User: The target is the activity-regulated cytoskeleton-associated protein-like protein of Bacillus rossius redtenbacheri.

Target sequence: MTLPEFTGQAHEDPGKFTWTCRDRLTRFAVPLNEWTERVSERLRGSALDWWGMIGEFEMEWDDFVVRFEGRFDCARARAQCQRTLFCHPQAADEHVEMFIRNKVRLHRRLVPGGHIGAALGVVVELMVPELRLFLQSATGRGLEDFVQLAKEVDHDLRSLRRQRSYPAQR

Starting nanobody, numbered sequentially along the chain: QVQLQESGGGLVQAGGSLRLSCAASGTSLSSLDVGWYRQAPGKERELVAGISSNGNIYYADSVKSRFTISRDNAKNTVYLQMNSLKPEDTAVYYCAAFRFSRTPYIYWGQGTQVTVSS

Modelled complex:
Amino acid sequence: MTLPEFTGQAHEDPGKFTWTCRDRLTRFAVPLNEWTERVSERLRGSALDWWGMIGEFEMEWDDFVVRFEGRFDCARARAQCQRTLFCHPQAADEHVEMFIRNKVRLHRRLVPGGHIGAALGVVVELMVPELRLFLQSATGRGLEDFVQLAKEVDHDLRSLRRQRSYPAQR
Amino acid sequence: QVQLQESGGGLVQAGGSLRLSCAASGTSLSSLDVGWYRQAPGKERELVAGISSNGNIYYADSVKSRFTISRDNAKNTVYLQMNSLKPEDTAVYYCAAFRFSRTPYIYWGQGTQVTVSS
Repeated sequence: MTLPEFTGQAHEDPGKFTWTCRDRLTRFAVPLNEWTERVSERLRGSALDWWGMIGEFEMEWDDFVVRFEGRFDCARARAQCQRTLFCHPQAADEHVEMFIRNKVRLHRRLVPGGHIGAALGVVVELMVPELRLFLQSATGRGLEDFVQLAKEVDHDLRSLRRQRSYPAQR
Repeated sequence: QVQLQESGGGLVQAGGSLRLSCAASGTSLSSLDVGWYRQAPGKERELVAGISSNGNIYYADSVKSRFTISRDNAKNTVYLQMNSLKPEDTAVYYCAAFRFSRTPYIYWGQGTQVTVSS
């Protein structure tokens, strides 16, 4: 049995984390009174720091979830998620696949059941301009097709930049 | 005592829609976390959607954008709206309600069959 980890980053959906843990713990018939302890061992980064300040060995799962959501899915946390989704463009050194996947995770966190085309629309608006030019008409694709196309375009653009770096003299 | 009853399953052609209902008696679903699970023949039971007592919602990647979970507290019922159904959605669908305080327990329904023909 493998439980996911949670580090507290904005693209990490706290609800997805707790529900995935619930699914795994139920599937493997883990006693309900052991759930908090098992899941707390998977906390990393700021989530681990938080747990170190407030954690109790005998905390019931529903109390854990309420406190966890209160820290990582409160109005302030969700507002930060919204700002990250809509207002943080692709950094010049950010890998295009990770950029796309993080934005899609942010959108899915904010809009449960939302359509992938809407998420990709946000992605395209925030991509570096060179990629946006080629990908703005591709938001009707599925996620994996879009990611593959974006990686191919990014690779081609990087190849063109290397060609332009040739010395003018032979 | 506490009972969960699923309904709304059936046979539907691919691309069709069904709405599953999970009605509770003997407890209030408004204070419980509720999940929809499915089990296809020869496969393990998997979580497809969940709704917490606080209204937080989860969907598995395989059903995202096609399924919608909701709760009607006045009817003590949780729904799963399933659109754009595919043959791989064929399974018995179960609702589960989770109680963690005092004497922890998971209430399971009997299940409802969903069959999607190609």

Advisor: All structures and binding outcomes here are computational predictions, and none comes from an assay.

User: In the first round, does the replacement Y58->L leave the target bound more firmly than the starting design does?

Advisor: No, less firmly, by prediction. The binder's Y58, in CDR2, rests against the target's K16 and W19. Leucine is shorter and branched, and with it the complex cannot be modelled reliably, which leaves the cause unclear. The starting design remains the reference, meaning the best so far.

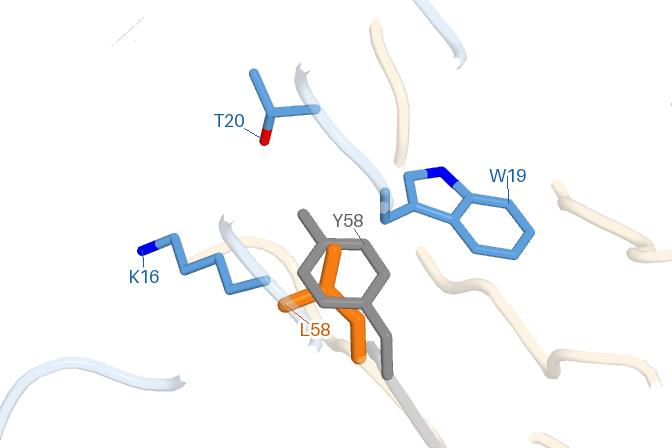
Y58->L near K16, W19 and T20, with the old side chain gray, the new one orange and target residues blue. Each close-up shows one of several predicted models, with close polar atoms joined by dashes; only those that persist from model to model count as bonds in the text.

User: Label the combination of Y58->L, P104->L and I106->L as gain, loss or neutral for binding.

Advisor: A predicted loss. In the reference, the binder's CDR3 residues P104 and I106 both make nonpolar contact with the target's L32. The variant has no dependable placement. Since Y58->L already loses alone, this says little about the CDR3 leucines.

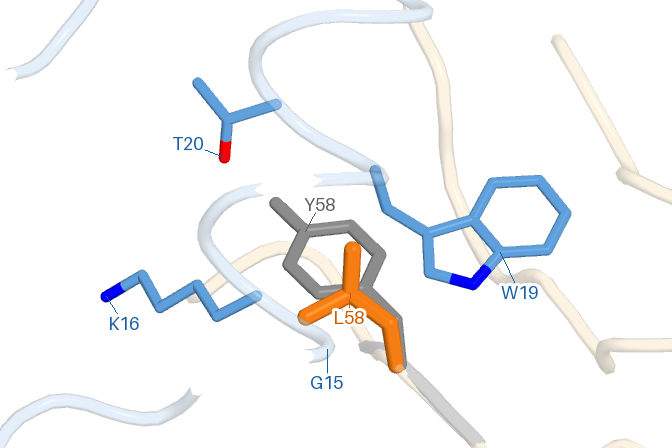
Y58->L near the target's G15, K16, W19 and T20, with the variant laid onto the reference pose.

User: How would G35->Y, G50->S and P104->Q change engagement with the target?

Advisor: They are expected to weaken it. The binder's G35, in CDR1, has no consistent target contact, G50 in CDR2 grazes the target's W19, and P104 lies against its L32. No convincing complex emerges afterward. Filling the space at the glycines or putting an amide beside a leucine could each be costly, but the effects cannot be separated.

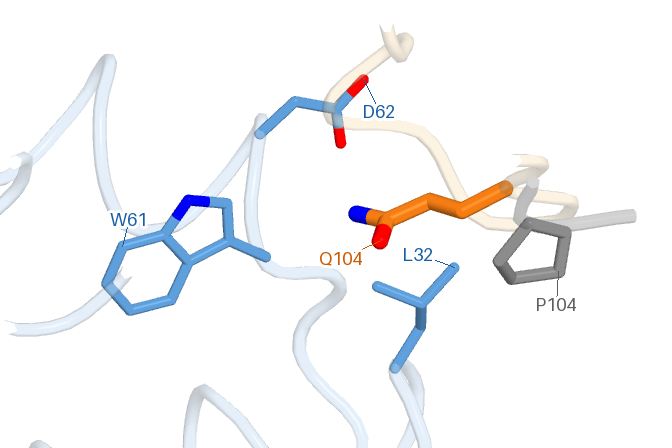
P104->Q with the target's L32, W61 and D62, the variant laid onto the reference pose.

User: Compared with the reference, do S52->N, F100->Y and Y105->R improve binding?

Advisor: No, predicted binding is on a par. In CDR2, N52 brushes the target's W19 as serine did, and also its R22, V65 and E69. In CDR3, Y100 keeps phenylalanine's contacts with the target's L32 and W35 but drops W61 and D62, while position 105 trades a faint touch on L32 for one on T26. The binder's W108 also leaves T26. The reference stands.

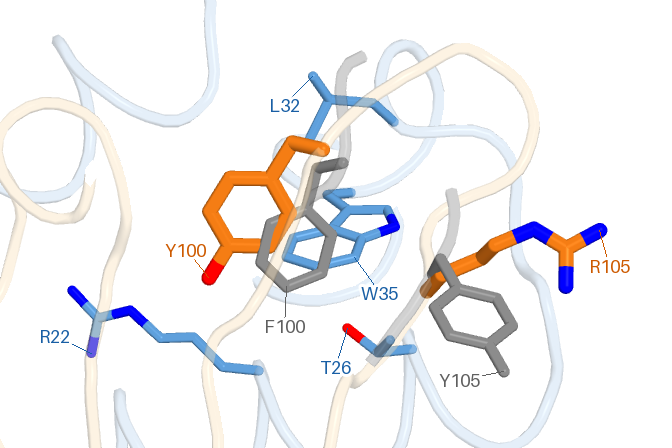
F100->Y and Y105->R with the target's R22, T26, L32 and W35, the old binder laid onto the new pose.

User: Would the F98->R variant bind weaker than the reference, or stronger?

Advisor: Weaker, the prediction suggests. The binder's F98, in CDR3, presses against the target's R22 and W35, whereas the arginine variant finds no reliable fit. Losing a flat ring and bringing positive charge close to R22 are plausible reasons.

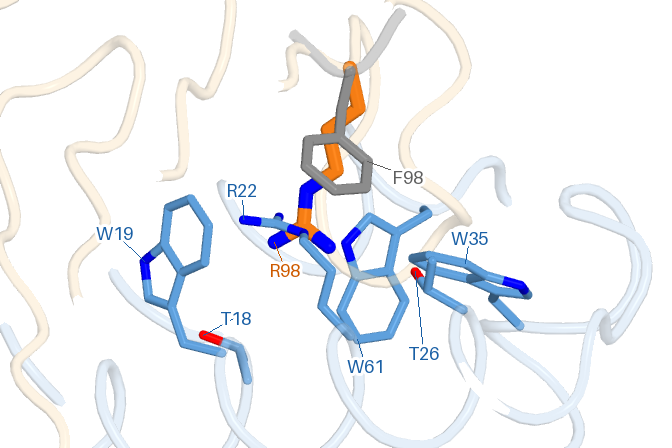
F98->R near the target's W19, R22, T26 and W35, with the variant laid onto the reference pose.

User: Does F98->W leave the target held more firmly?

Advisor: Yes, more firmly in the model, and it becomes the reference. In place of phenylalanine's contacts with the target's R22 and W35, tryptophan lies against W19 and hydrogen-bonds to T26. An indole offers both a broad face and an NH donor, which probably suits this partly polar helix surface.

The pose also shifts. The binder's Y37 gains a hydrogen bond to the target's D23, its N56 settles against E69, and its R102 bonds backbone to backbone with L32. The binder's L47, F100 and I106 give up contact with the target's D23, D62 and L32, respectively.

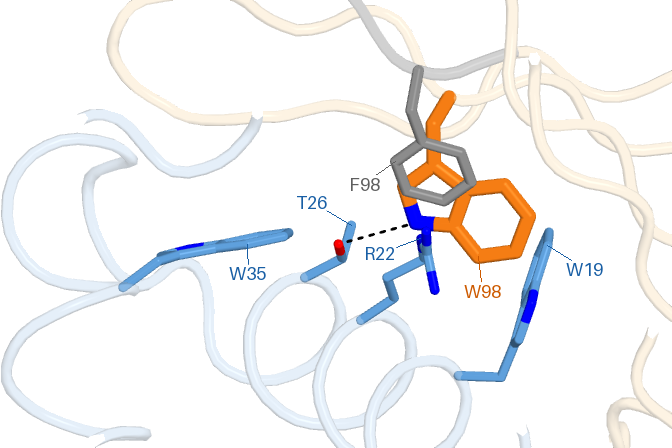
F98->W with the target's W19, R22, T26 and W35.

User: Is the variant with G50->I, W98->I and I106->T a gain, a loss or neutral?

Advisor: A large predicted loss. In the reference, the binder's G50 skims the target's W19, W98 engages W19 and T26, and I106 rests on T26. The variant cannot be placed with confidence. Isoleucine has neither tryptophan's ring nor its donor, making position 98 a suspect, though the other replacements may contribute.

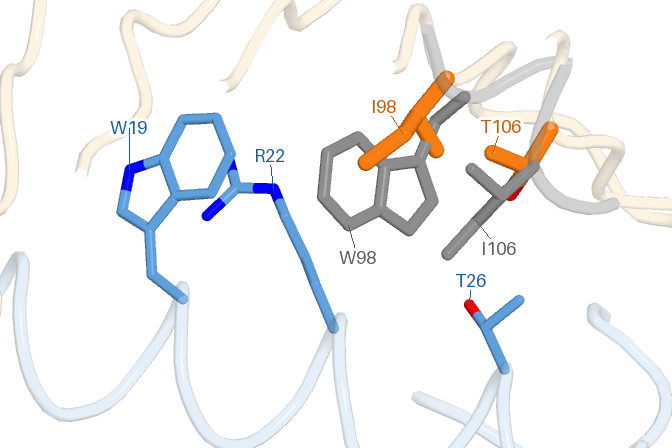
W98->I and I106->T with the target's W19, R22 and T26, the variant laid onto the reference pose.

User: What would D33->I do to engagement?

Advisor: It weakens modelled engagement greatly. The binder's D33, in CDR1, contacts the target's W19 and forms a salt bridge with R22. Isoleucine cannot pair with that charge, and no trustworthy complex remains. Because the replacement comes alone, it points to the salt bridge as a likely anchor.

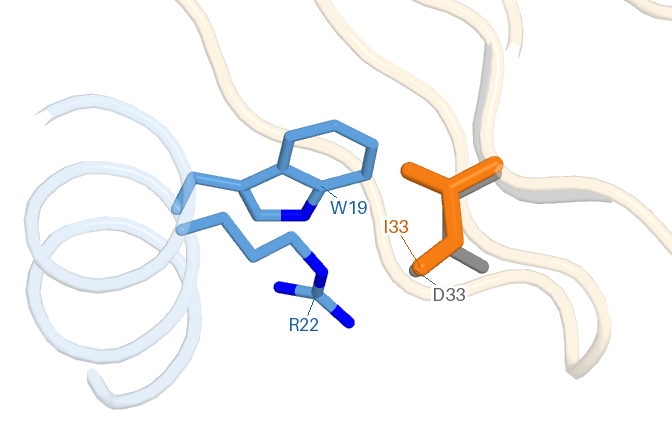
D33->I beside the target's W19 and R22, with the variant laid onto the reference pose.

User: Does the version with V34->M, T103->I and P104->Y improve on the reference?

Advisor: Yes, predicted binding improves, and all three carry forward. In CDR3, Y104 keeps proline's contacts with the target's L32 and W35, loses P31, and hydrogen-bonds to the backbone of V30. Position 103 moves from resting on the target's A29 to grazing L32, and position 34 in CDR1 still only brushes W19.

Elsewhere, the binder's D33 leans on the target's R22 instead of W19, its L47 regains D23, and its R102 loses the backbone bond to L32. Tyrosine's new bond may help, but no replacement is isolated.

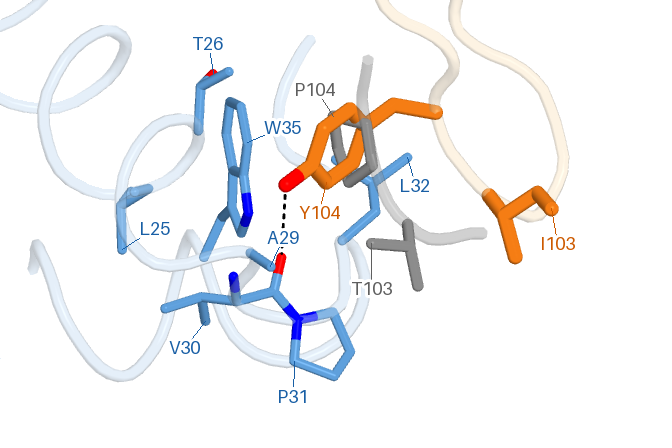
P104->Y and T103->I with the target's A29, V30, P31, L32 and W35.

User: Would F100->I bind weaker or stronger?

Advisor: Much weaker, by prediction. The binder's F100 nestles against the target's L32, W35 and W61, and the isoleucine variant has no credible pose. Both side chains are hydrophobic, so shape probably matters: a short, branched chain cannot lie across this patch as a flat ring does.

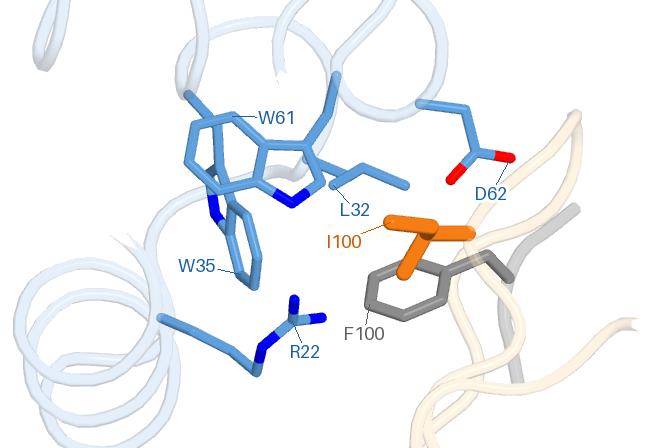
F100->I with the target's R22, L32, W35, W61 and D62.

User: With D33->E, N56->R and I103->R, is the target bound more firmly?

Advisor: No, it is computed to be bound less firmly. The binder's E33 keeps the salt bridge to the target's R22 but loses aspartate's close packing there. In CDR2, R56 exchanges asparagine's hydrogen bond to the target's E69 for packing against it and salt bridges with E69 and D73. Position 103 still just grazes L32. These contacts do not explain the decline, and added charge pairs evidently guarantee nothing.

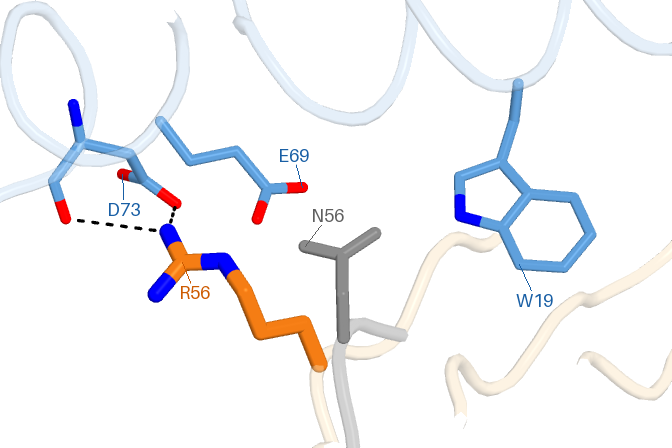
N56->R with the target's W19, E69 and D73.

User: How would you label M34->N, S52->I and Y58->L together: gain, loss or neutral?

Advisor: A large loss, as modelled. The binder's M34 and S52 lightly touch the target's W19, and Y58 lies against K16 and W19. The variant has no dependable placement. Y58->L loses alone in the starting design, so it may contribute here, but the other replacements cannot be cleared.

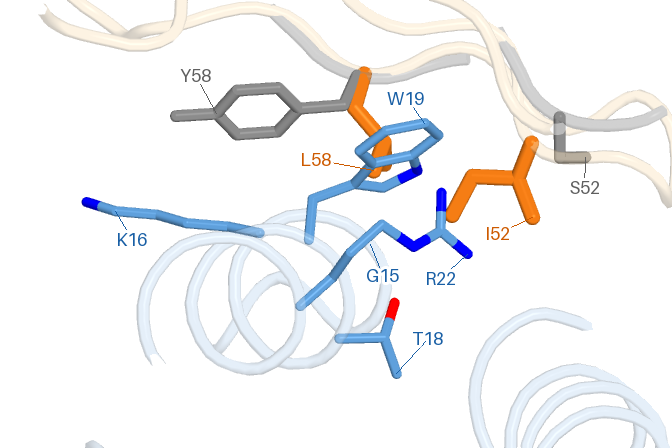
Y58->L and S52->I near the target's K16, T18, W19 and R22, with the variant laid onto the reference pose.

User: How would Y58->G change engagement?

Advisor: It strengthens predicted engagement and becomes the reference. Where tyrosine pressed on the target's K16 and W19, glycine only skims G15, K16 and W19. Meanwhile, the binder's N56 gains a backbone hydrogen bond with W19 and its framework D61 reaches K16, although D33 packs less against R22. Removing the side chain may let neighboring residues approach the helix, room that leucine would not provide.

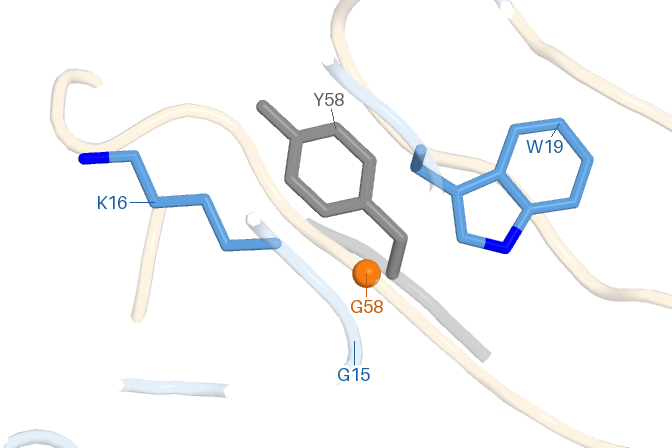
Y58->G with the target's G15, K16 and W19.

User: Do S53->R, F100->Y and Y104->P give improved binding over the reference?

Advisor: Yes, binding is predicted to improve, making this the reference. In CDR2, S53 has no consistent partner, whereas R53 forms a salt bridge with the target's D62. The binder's Y100 keeps the target's L32 and W35, loses W61 and hydrogen-bonds to R22. Restoring P104 gives up the bond to V30 while retaining L32 and W35.

The binder's W98 also settles against the target's T26, its I103 meets A29, and its R102 regains the backbone bond with L32. The new polar links may help, but credit belongs to the set, especially as F100->Y also appears in the earlier neutral round.

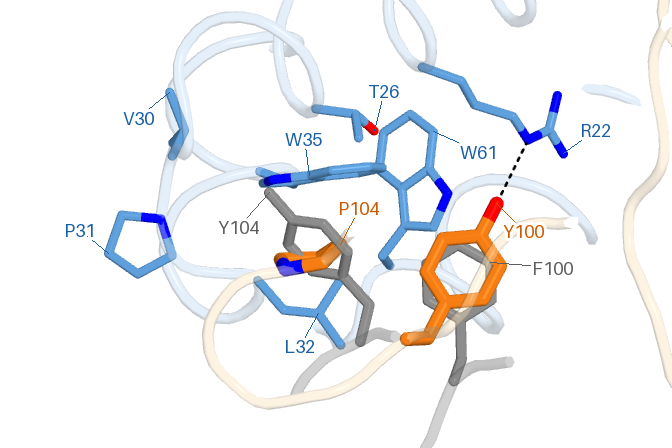
Y104->P and F100->Y with the target's R22, V30, L32, W35 and W61.

User: Would Y100->W bind weaker or stronger?

Advisor: Far weaker, according to the prediction. The binder's Y100 bonds to the target's R22 while resting on L32 and W35, and tryptophan yields no reliable complex. The missing hydroxyl is unlikely to be the whole reason, since phenylalanine is tolerated. More likely the fused rings fit this site poorly.

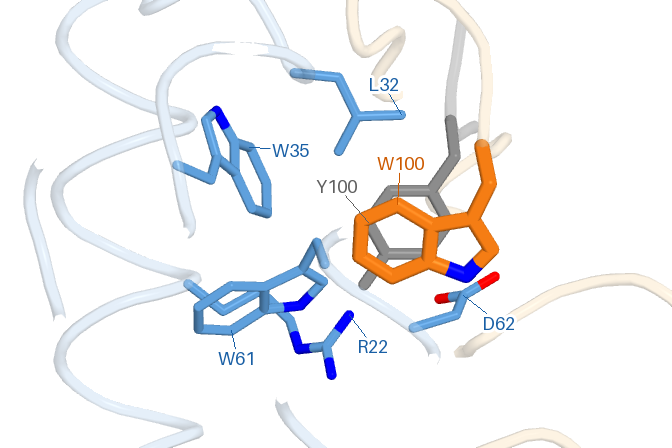
Y100->W with the target's R22, L32, W35, W61 and D62.

User: Does G58->K leave the target bound more firmly?

Advisor: No, less firmly in the model. Glycine skims the target's G15, K16 and W19, whereas lysine rests on W19 and the pose shifts. The binder's Y37, W98 and Y100 gain contact with the target's R27, W35 and W61, respectively, but its D33, N56 and D61 lose packing against W19, E69 and K16. Renewed bulk, perhaps with repulsion from the target's K16, may displace the binder. Glycine stays.

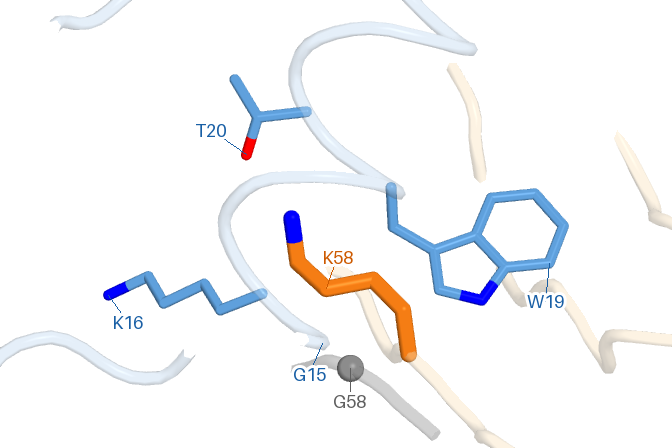
G58->K with the target's G15, K16, W19 and T20.

User: Which design is best overall?

Advisor: The one carrying V34->M, S53->R, Y58->G, F98->W, F100->Y and T103->I. It is predicted to bind far better than the start, with a confidently modelled interface.

Its sequence: QVQLQESGGGLVQAGGSLRLSCAASGTSLSSLDMGWYRQAPGKERELVAGISRNGNIGYADSVKSRFTISRDNAKNTVYLQMNSLKPEDTAVYYCAAWRYSRIPYIYWGQGTQVTVSS

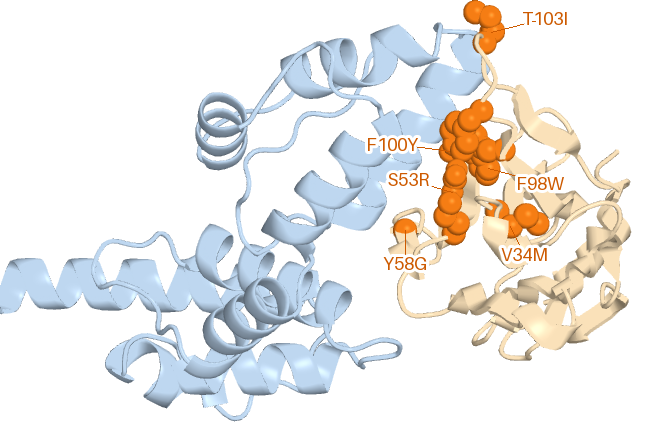
The whole final complex, with the target pale blue, the binder pale orange and side chains that differ from the start as orange spheres.

User: What does this target want from a binder?

Advisor: The predictions favor a binder that covers the helix bearing the target's W19, R22 and T26 and the nonpolar patch at L32 and W35. On the binder, that means an acidic residue at 33, with aspartate best supported, and tryptophan at 98 for W19 and T26. Position 100 suits phenylalanine or tyrosine, 104 accepts proline or tyrosine, and 58 does best with no side chain.

Polar links surround this core in the best model: the binder's Y37 with the target's D23, N56 with T18, W19 and E69, R53 with D62, D61 with K16, and K64 with D13. Their separate contributions remain uncertain.

The predictions disfavor isoleucine at 33, arginine at 98, isoleucine or tryptophan at 100, and leucine or lysine at 58. They reward a side chain that fits its site over one that merely adds bulk or charge.